Side-chain swaps in a minibinder for Mini-ribonuclease 3

The target is Mini-ribonuclease 3, an RNA-cutting enzyme from Clostridia. Its site is a mostly helical surface, with a nonpolar patch bordered by polar side chains and a loop near the N-terminus.

Target sequence: MDYVPSVSRIITADVARQMNPLVLAFIGDSVQTLYVRTRLAAGASEKSGMLHIKVSREICATAQADAAENLLEQFTEQEKDIYMRARNSKTRSAAKNADIIDYHKASGFEAVIGYLYLTGEHERLHYLLTHTKGEL

Starting binder, 74 residues: DDDDAIEVEAELMEAAEIFLRAYERHRNDPAAEELMEEFLEFADEFTYYRDQGDHEGMREAIADFVRDLERIVQ

Co-folded model of the target and the binder:
Amino acid sequence: MDYVPSVSRIITADVARQMNPLVLAFIGDSVQTLYVRTRLAAGASEKSGMLHIKVSREICATAQADAAENLLEQFTEQEKDIYMRARNSKTRSAAKNADIIDYHKASGFEAVIGYLYLTGEHERLHYLLTHTKGEL
Amino acid sequence: DDDDAIEVEAELMEAAEIFLRAYERHRNDPAAEELMEEFLEFADEFTYYRDQGDHEGMREAIADFVRDLERIVQ
Repeated sequence: MDYVPSVSRIITADVARQMNPLVLAFIGDSVQTLYVRTRLAAGASEKSGMLHIKVSREICATAQADAAENLLEQFTEQEKDIYMRARNSKTRSAAKNADIIDYHKASGFEAVIGYLYLTGEHERLHYLLTHTKGEL
Repeated sequence: DDDDAIEVEAELMEAAEIFLRAYERHRNDPAAEELMEEFLEFADEFTYYRDQGDHEGMREAIADFVRDLERIVQ
């Protein structure tokens, strides 16, 4: 069973590339969250509250930043452009410690996911969502 | 609990689709700026409820957002 959300082209690639990167990141966060929750719930492994902990570990900013680092060399030119635009976007809150780097990278990752979802790139979306941990 | 979280994310994605189609249709007129401002306000409100684990608040934010989109493009 493929738990990656089904996609149809909602907007064109040109529109998506011109979109506010915060919009792409916000949507991409939801796309990844839906994928992770559905996949882990289908595992039918948890009876207590462990499921939400496992979900949180997979989708937290540090995990998303790690996913971006694992996938960076595999991003297409367009994916890299989206990632960099979103990563370099000005945040509304100032972080005072090292996790600000993770927040920026996480926003970049989420924006790529949002871009692929909205433009109907199902095979790339599937690949990135299923390879977040890198090849070990 | 977990079923609610999955349902809310699906509802968010449906609302986002509504926003994007309206934004693309109207991107060359003044409504586009208003639609974007509404989305960004919604995103902040939704994130607040999500951080509280308040799925009812998240759903209310989605419903209000969709209603506001309809108002803007009438």

Every structure and effect here comes from computer prediction, with nothing measured. Each mutant is built on and compared with the reference, the best design so far.

1. Does A10R leave binding intact? Yes, and it is predicted to improve it. Ala10, in the binder's first helix, has no steady partner, whereas arginine reaches target Leu34. Its long carbon stem probably helps cover that nonpolar side chain. This mutant becomes the reference.

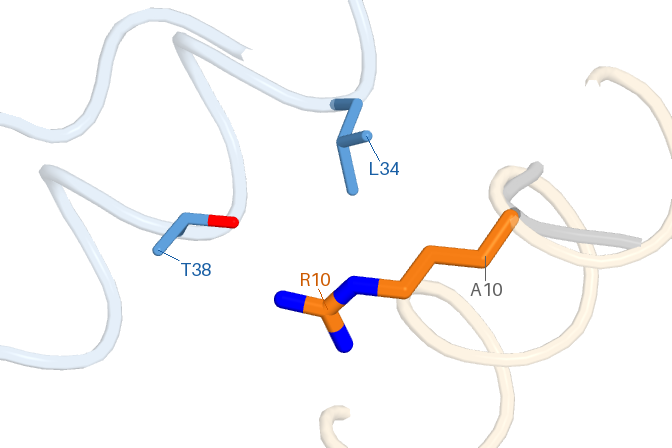
A10R beside target Leu34 and Thr38, with the old side chain gray, the new one orange and target residues blue. These views use one predicted model apiece and draw its polar contacts as dashes; the text counts only contacts that most of the models share.

2. Is binding lost with A43D? Yes, predicted binding declines steeply. Both residues, in the second helix, lie against target Phe26, and a carboxylate is probably costly to bury against that ring. The first helix suffers too: Glu9 loses its hydrogen bond to target Ser30, while Ala16 and Glu17 leave target Ile27 and Ile10. Ala43 stays.

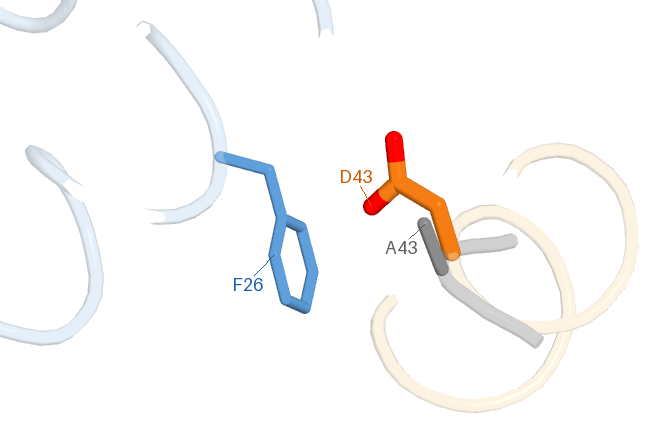
A43D beside target Phe26.

3. How is binding affected by I6Q with A43I? Very negatively, by prediction. Binder Ile6 rests on target Leu34 and Arg37, but polar glutamine only grazes Arg37. Ile43 still meets target Phe26, and the first helix loses packing on target Thr33, Arg37 and Leu51. Lost nonpolar cover at 6 or crowding at 43 could be responsible. Neither swap is kept.

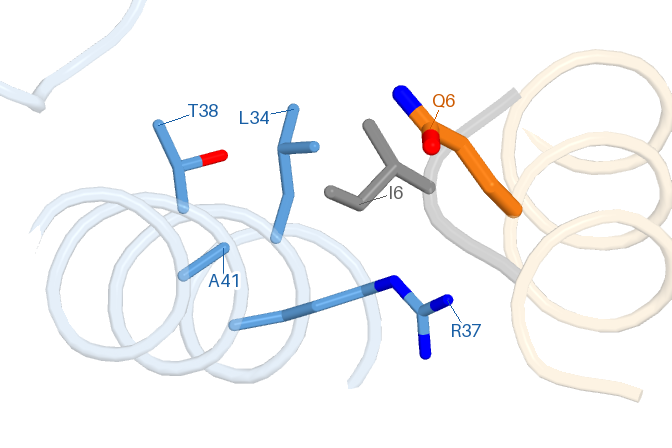
I6Q among target Leu34, Arg37, Thr38 and Ala41.

4. Is the A16S mutant's binding stronger or weaker? Neither; it is computed to be about equal. Serine sits against target Ile27 just as alanine does, so this spot seems to accept a small side chain even with a hydroxyl. The reference keeps Ala16.

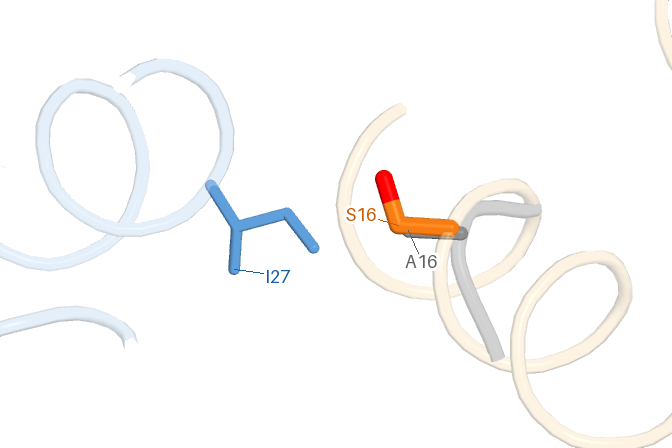
A16S beside target Ile27.

5. How should I6V with E9Q rank against the reference? Far below it in predicted binding. The shorter valine hardly reaches target Leu34 and Arg37. Gln9 still lies on target Thr33 and Leu34, but lacks glutamate's charge and its hydrogen bond to target Ser30. Either swap could account for the fall, and both are dropped.

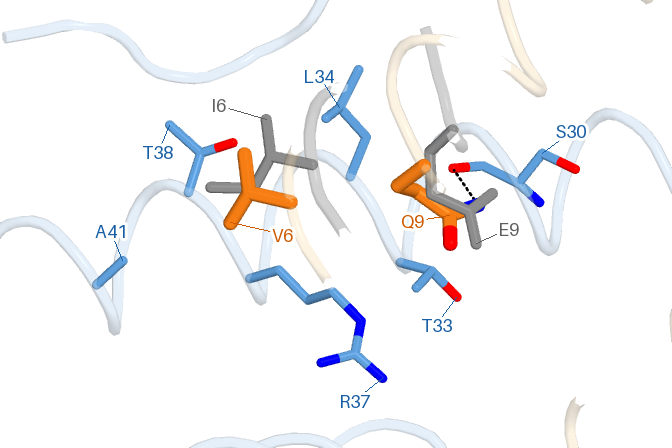
I6V and E9Q near target Ser30, Thr33, Leu34 and Arg37.

6. Does D2M with R21Q leave binding intact? Yes, and the prediction improves. Near the start of the first helix, Asp2 packs only on target Leu51; methionine adds Arg37 and His52, plus a backbone hydrogen bond to Ser48. Gln21 merely brushes target Arg9, where Arg21 had no steady partner. Binder Glu9 gains a salt bridge to target Arg37 and Glu17 a hydrogen bond to target Ser8, although packing on target Ile10 and Ile27 thins. Methionine's flexible, nonpolar reach is a plausible cause, but is not tested alone. Both swaps enter the reference.

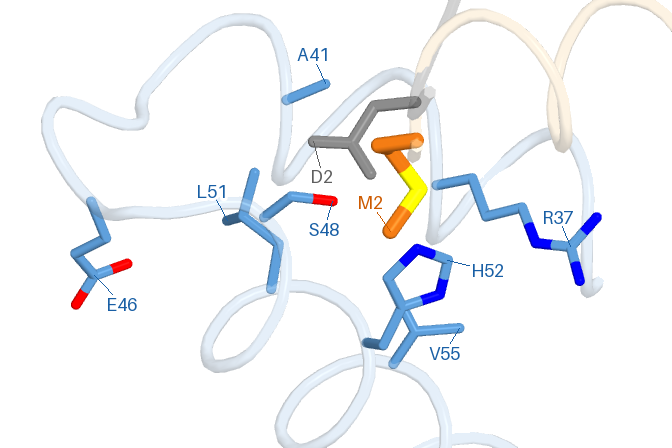
D2M near target Arg37, Ser48, Leu51 and His52.

7. Is binding lost with D1E and E17T? Yes, modelled binding declines. Binder residue 1 makes only glancing contact either way. Glu17 hydrogen-bonds to target Ser8 and Tyr117, whereas the short, branched threonine packs on target Ile10 instead. Binder Met36 also leaves target Met19 and Asn20, though the first helix gains some packing. The lost bonds may matter, but the swaps are not separated. Both are discarded.

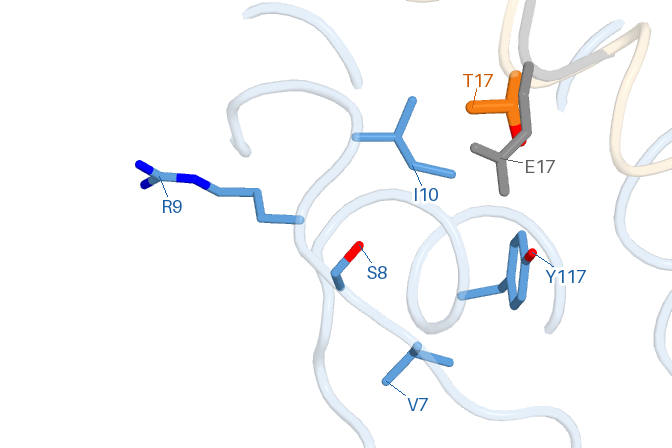
E17T near target Ser8, Ile10 and Tyr117.

8. How is binding affected by M13L, Y23F and M36Q? Positively, according to the prediction. Binder Leu13 keeps methionine's contacts with target Ser30, Val31 and Tyr117. Phe23 adds target Gln18 to tyrosine's partners, Val15 and Met19. In the second helix, Gln36 gives up target Val23, but its amide hydrogen-bonds to the backbone of target Asn20. Binder Glu24 and Arg27 also gain contacts with target Val15 and Gln18, respectively. The credit cannot be divided here, and all three swaps carry forward.

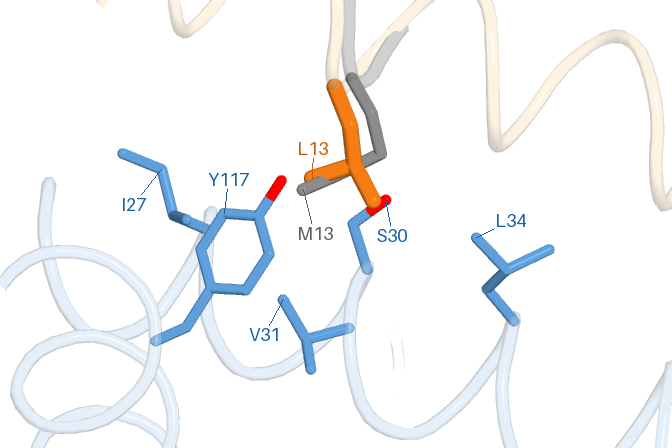
M13L among target Ile27, Ser30, Val31, Leu34 and Tyr117.

9. Stronger or weaker with E17S? Neither; predicted binding is about equal. Binder Glu17 engages the target loop from Val7 to Arg9, while serine retains only a hydrogen bond to Ser8. That bond, which threonine lacked, may be enough. Glu17 remains.

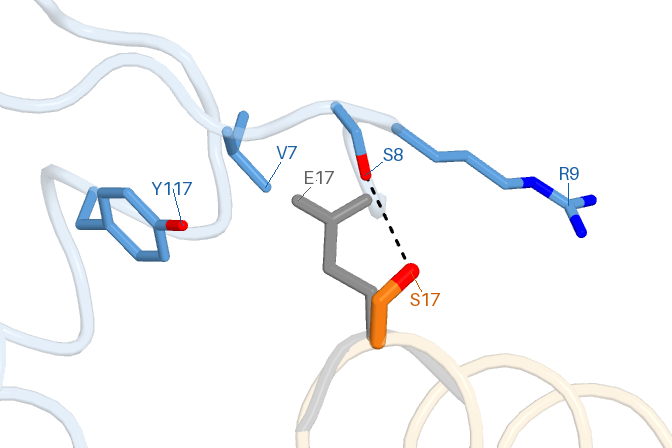
E17S near target Val7, Ser8 and Arg9.

10. Where does the mutant with A5R, F39L and E41H rank? Level with the reference in computed binding. Binder Arg5 keeps alanine's contacts with target Arg37 and reaches His52, but brings two positive charges close. Leu39 holds target Val23 and Phe26 while losing Ile27, and His41 gives up glutamate's faint contact with target Arg92. Gains and losses may cancel. None is adopted.

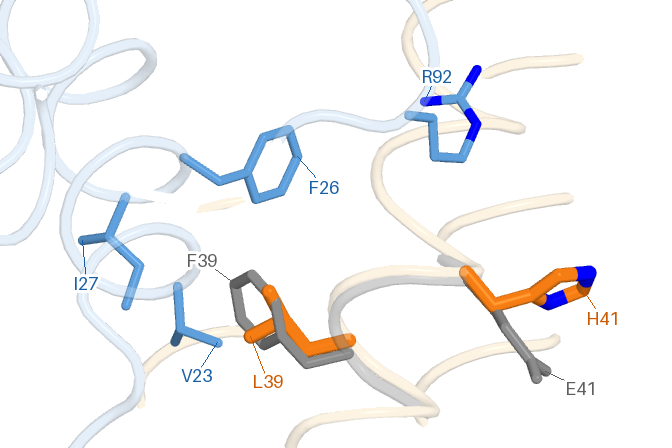
F39L and E41H with target Val23, Phe26, Ile27 and Arg92.

11. Do R10M, F23Y and R27L leave binding intact? Yes, essentially untouched in the prediction. Binder Met10 covers target Leu34 as arginine does, suggesting that reach matters more than charge. Tyr23 and the loop residue Leu27 both keep target Val15 but lose Gln18, which appears dispensable. The reference stands.

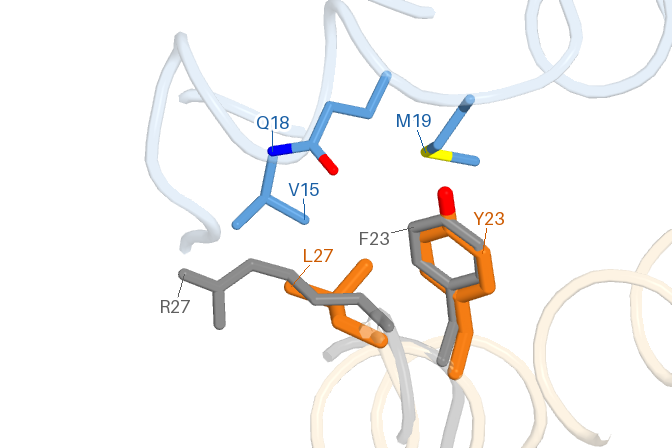
F23Y and R27L beside target Val15, Gln18 and Met19.

12. Is binding lost with L20A? No, it is predicted to be preserved. Binder Leu20 packs on target Met19 and Leu118, while the smaller alanine meets target Ile11. Neighbours may compensate: binder Phe19 picks up target Met19, and Gln21 hydrogen-bonds to the backbone of target Arg9. Leu20 is retained.

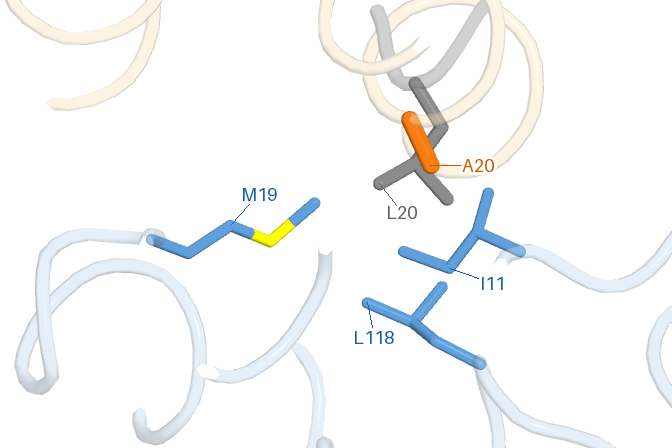
L20A among target Ile11, Met19 and Leu118.

13. How is binding affected by F23Y alone? In the model it isn't, really. Either ring covers target Val15 and Met19, though tyrosine loses Gln18 and binder Glu24 slips off Val15. Since this reversal costs so little, the gain in mutant 8 more likely came from M13L, M36Q or both. Phe23 stays.

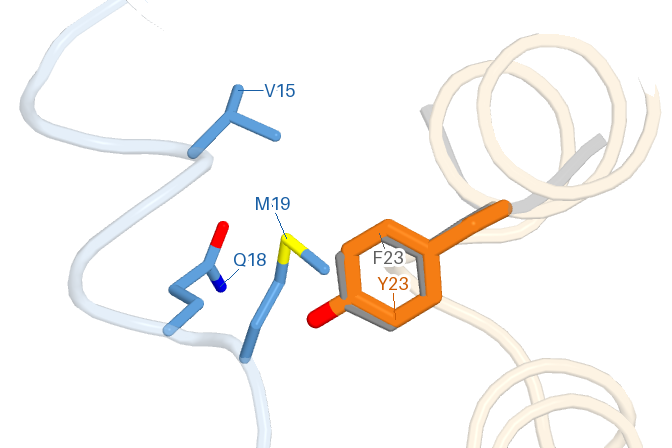
F23Y beside target Val15, Gln18 and Met19.

14. Stronger or weaker with D1S and E9D? Neither; the predictions are about equal. Ser1 loses aspartate's hydrogen bond to target His52. The shorter Asp9 gives up target Ser30 and Thr33 but keeps Leu34 and the salt bridge to Arg37. Set beside mutant 5, this hints that charge matters more than the Ser30 bond, though both mutants carry a second swap. The reference is unchanged.

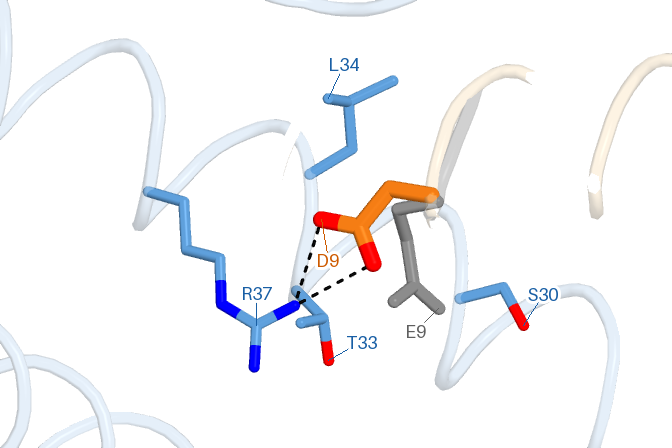
E9D near target Ser30, Thr33, Leu34 and Arg37.

15. How should M2L rank? Level with the reference in predicted binding. Leucine keeps methionine's packing on target Arg37, Leu51 and His52 and adds Ala41, so either sizeable nonpolar side chain seems to serve. Met2 remains.

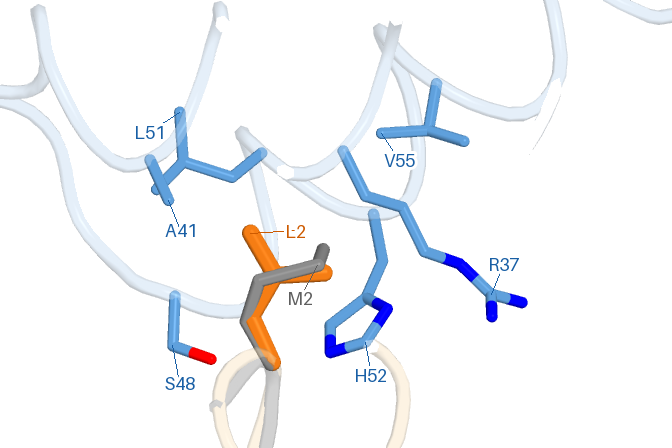
M2L among target Arg37, Ala41, Leu51 and His52.

16. Does L40V leave binding intact? Yes, computed binding is essentially untouched. Leu40, in the second helix, rests on target Leu22, Val23 and Arg92, whereas valine only skims this region. The contacts do not explain why that loss is tolerated. Leu40 stays.

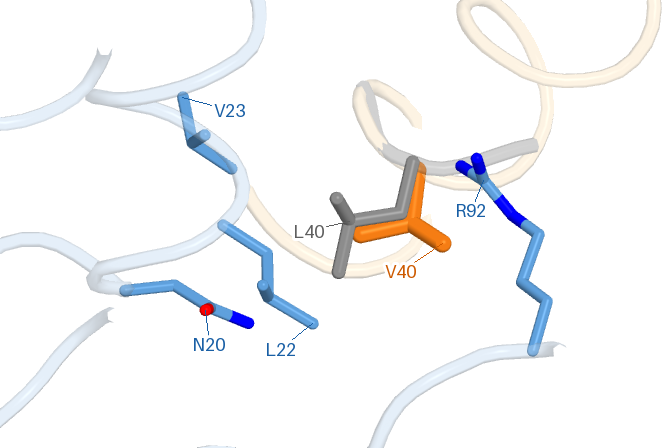
L40V near target Asn20, Leu22, Val23 and Arg92.

17. Is binding lost with F39L alone? No, the prediction has it preserved. Leucine again keeps target Val23 and Phe26 and loses Ile27, while binder Gln36 and Phe42 gain packing on Val23 and Phe26, respectively. A ring seems optional here. Phe39 is retained.

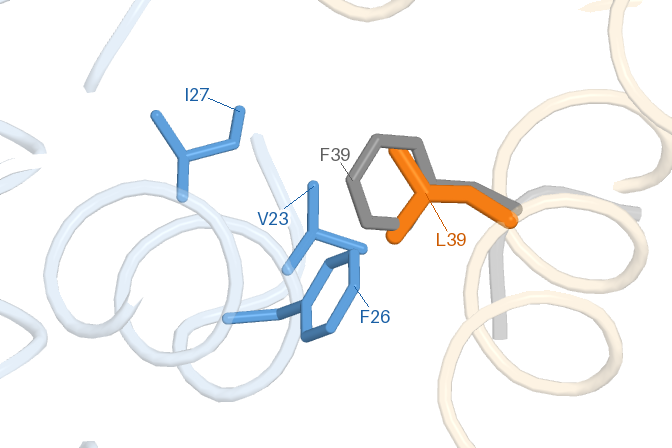
F39L beside target Val23, Phe26 and Ile27.

The best design overall is mutant 8, carrying D2M, A10R, M13L, R21Q, Y23F and M36Q. Its predicted binding is far better than the starting binder's, and its interface is modelled with confidence.

Final sequence: DMDDAIEVERELLEAAEIFLQAFERHRNDPAAEELQEEFLEFADEFTYYRDQGDHEGMREAIADFVRDLERIVQ

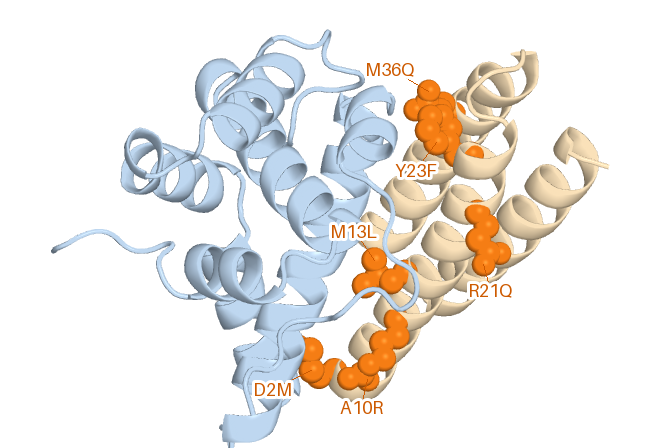
The final complex, with the target pale blue, the binder pale orange and side chains that differ from the start as orange spheres.

What does this target want? Along the binder's first helix, the predictions favor methionine or leucine at 2 against target Leu51 and His52, isoleucine at 6 and an acid at 9 beside target Arg37, and a long side chain at 10 over target Leu34. Further along, they favor leucine at 13 against target Val31, a small residue at 16, a hydrogen-bonding partner for target Ser8 at 17, and an aromatic ring at 23.

On the second helix, they favor Gln36 at target Asn20, phenylalanine or leucine at 39, and Ala43 against target Phe26. Binder Leu12 and Phe46 also cover that ring, and Asp44 and Arg50 form salt bridges with target Arg92 and Asp29, but these four are untested. Positions 20 and 40 tolerate smaller side chains.

The clearest thing to avoid is aspartate at 43. Isoleucine there, glutamine or valine at 6, glutamine at 9, threonine at 17 and glutamate at 1 are also suspect, though each lowers predicted binding only as part of a pair.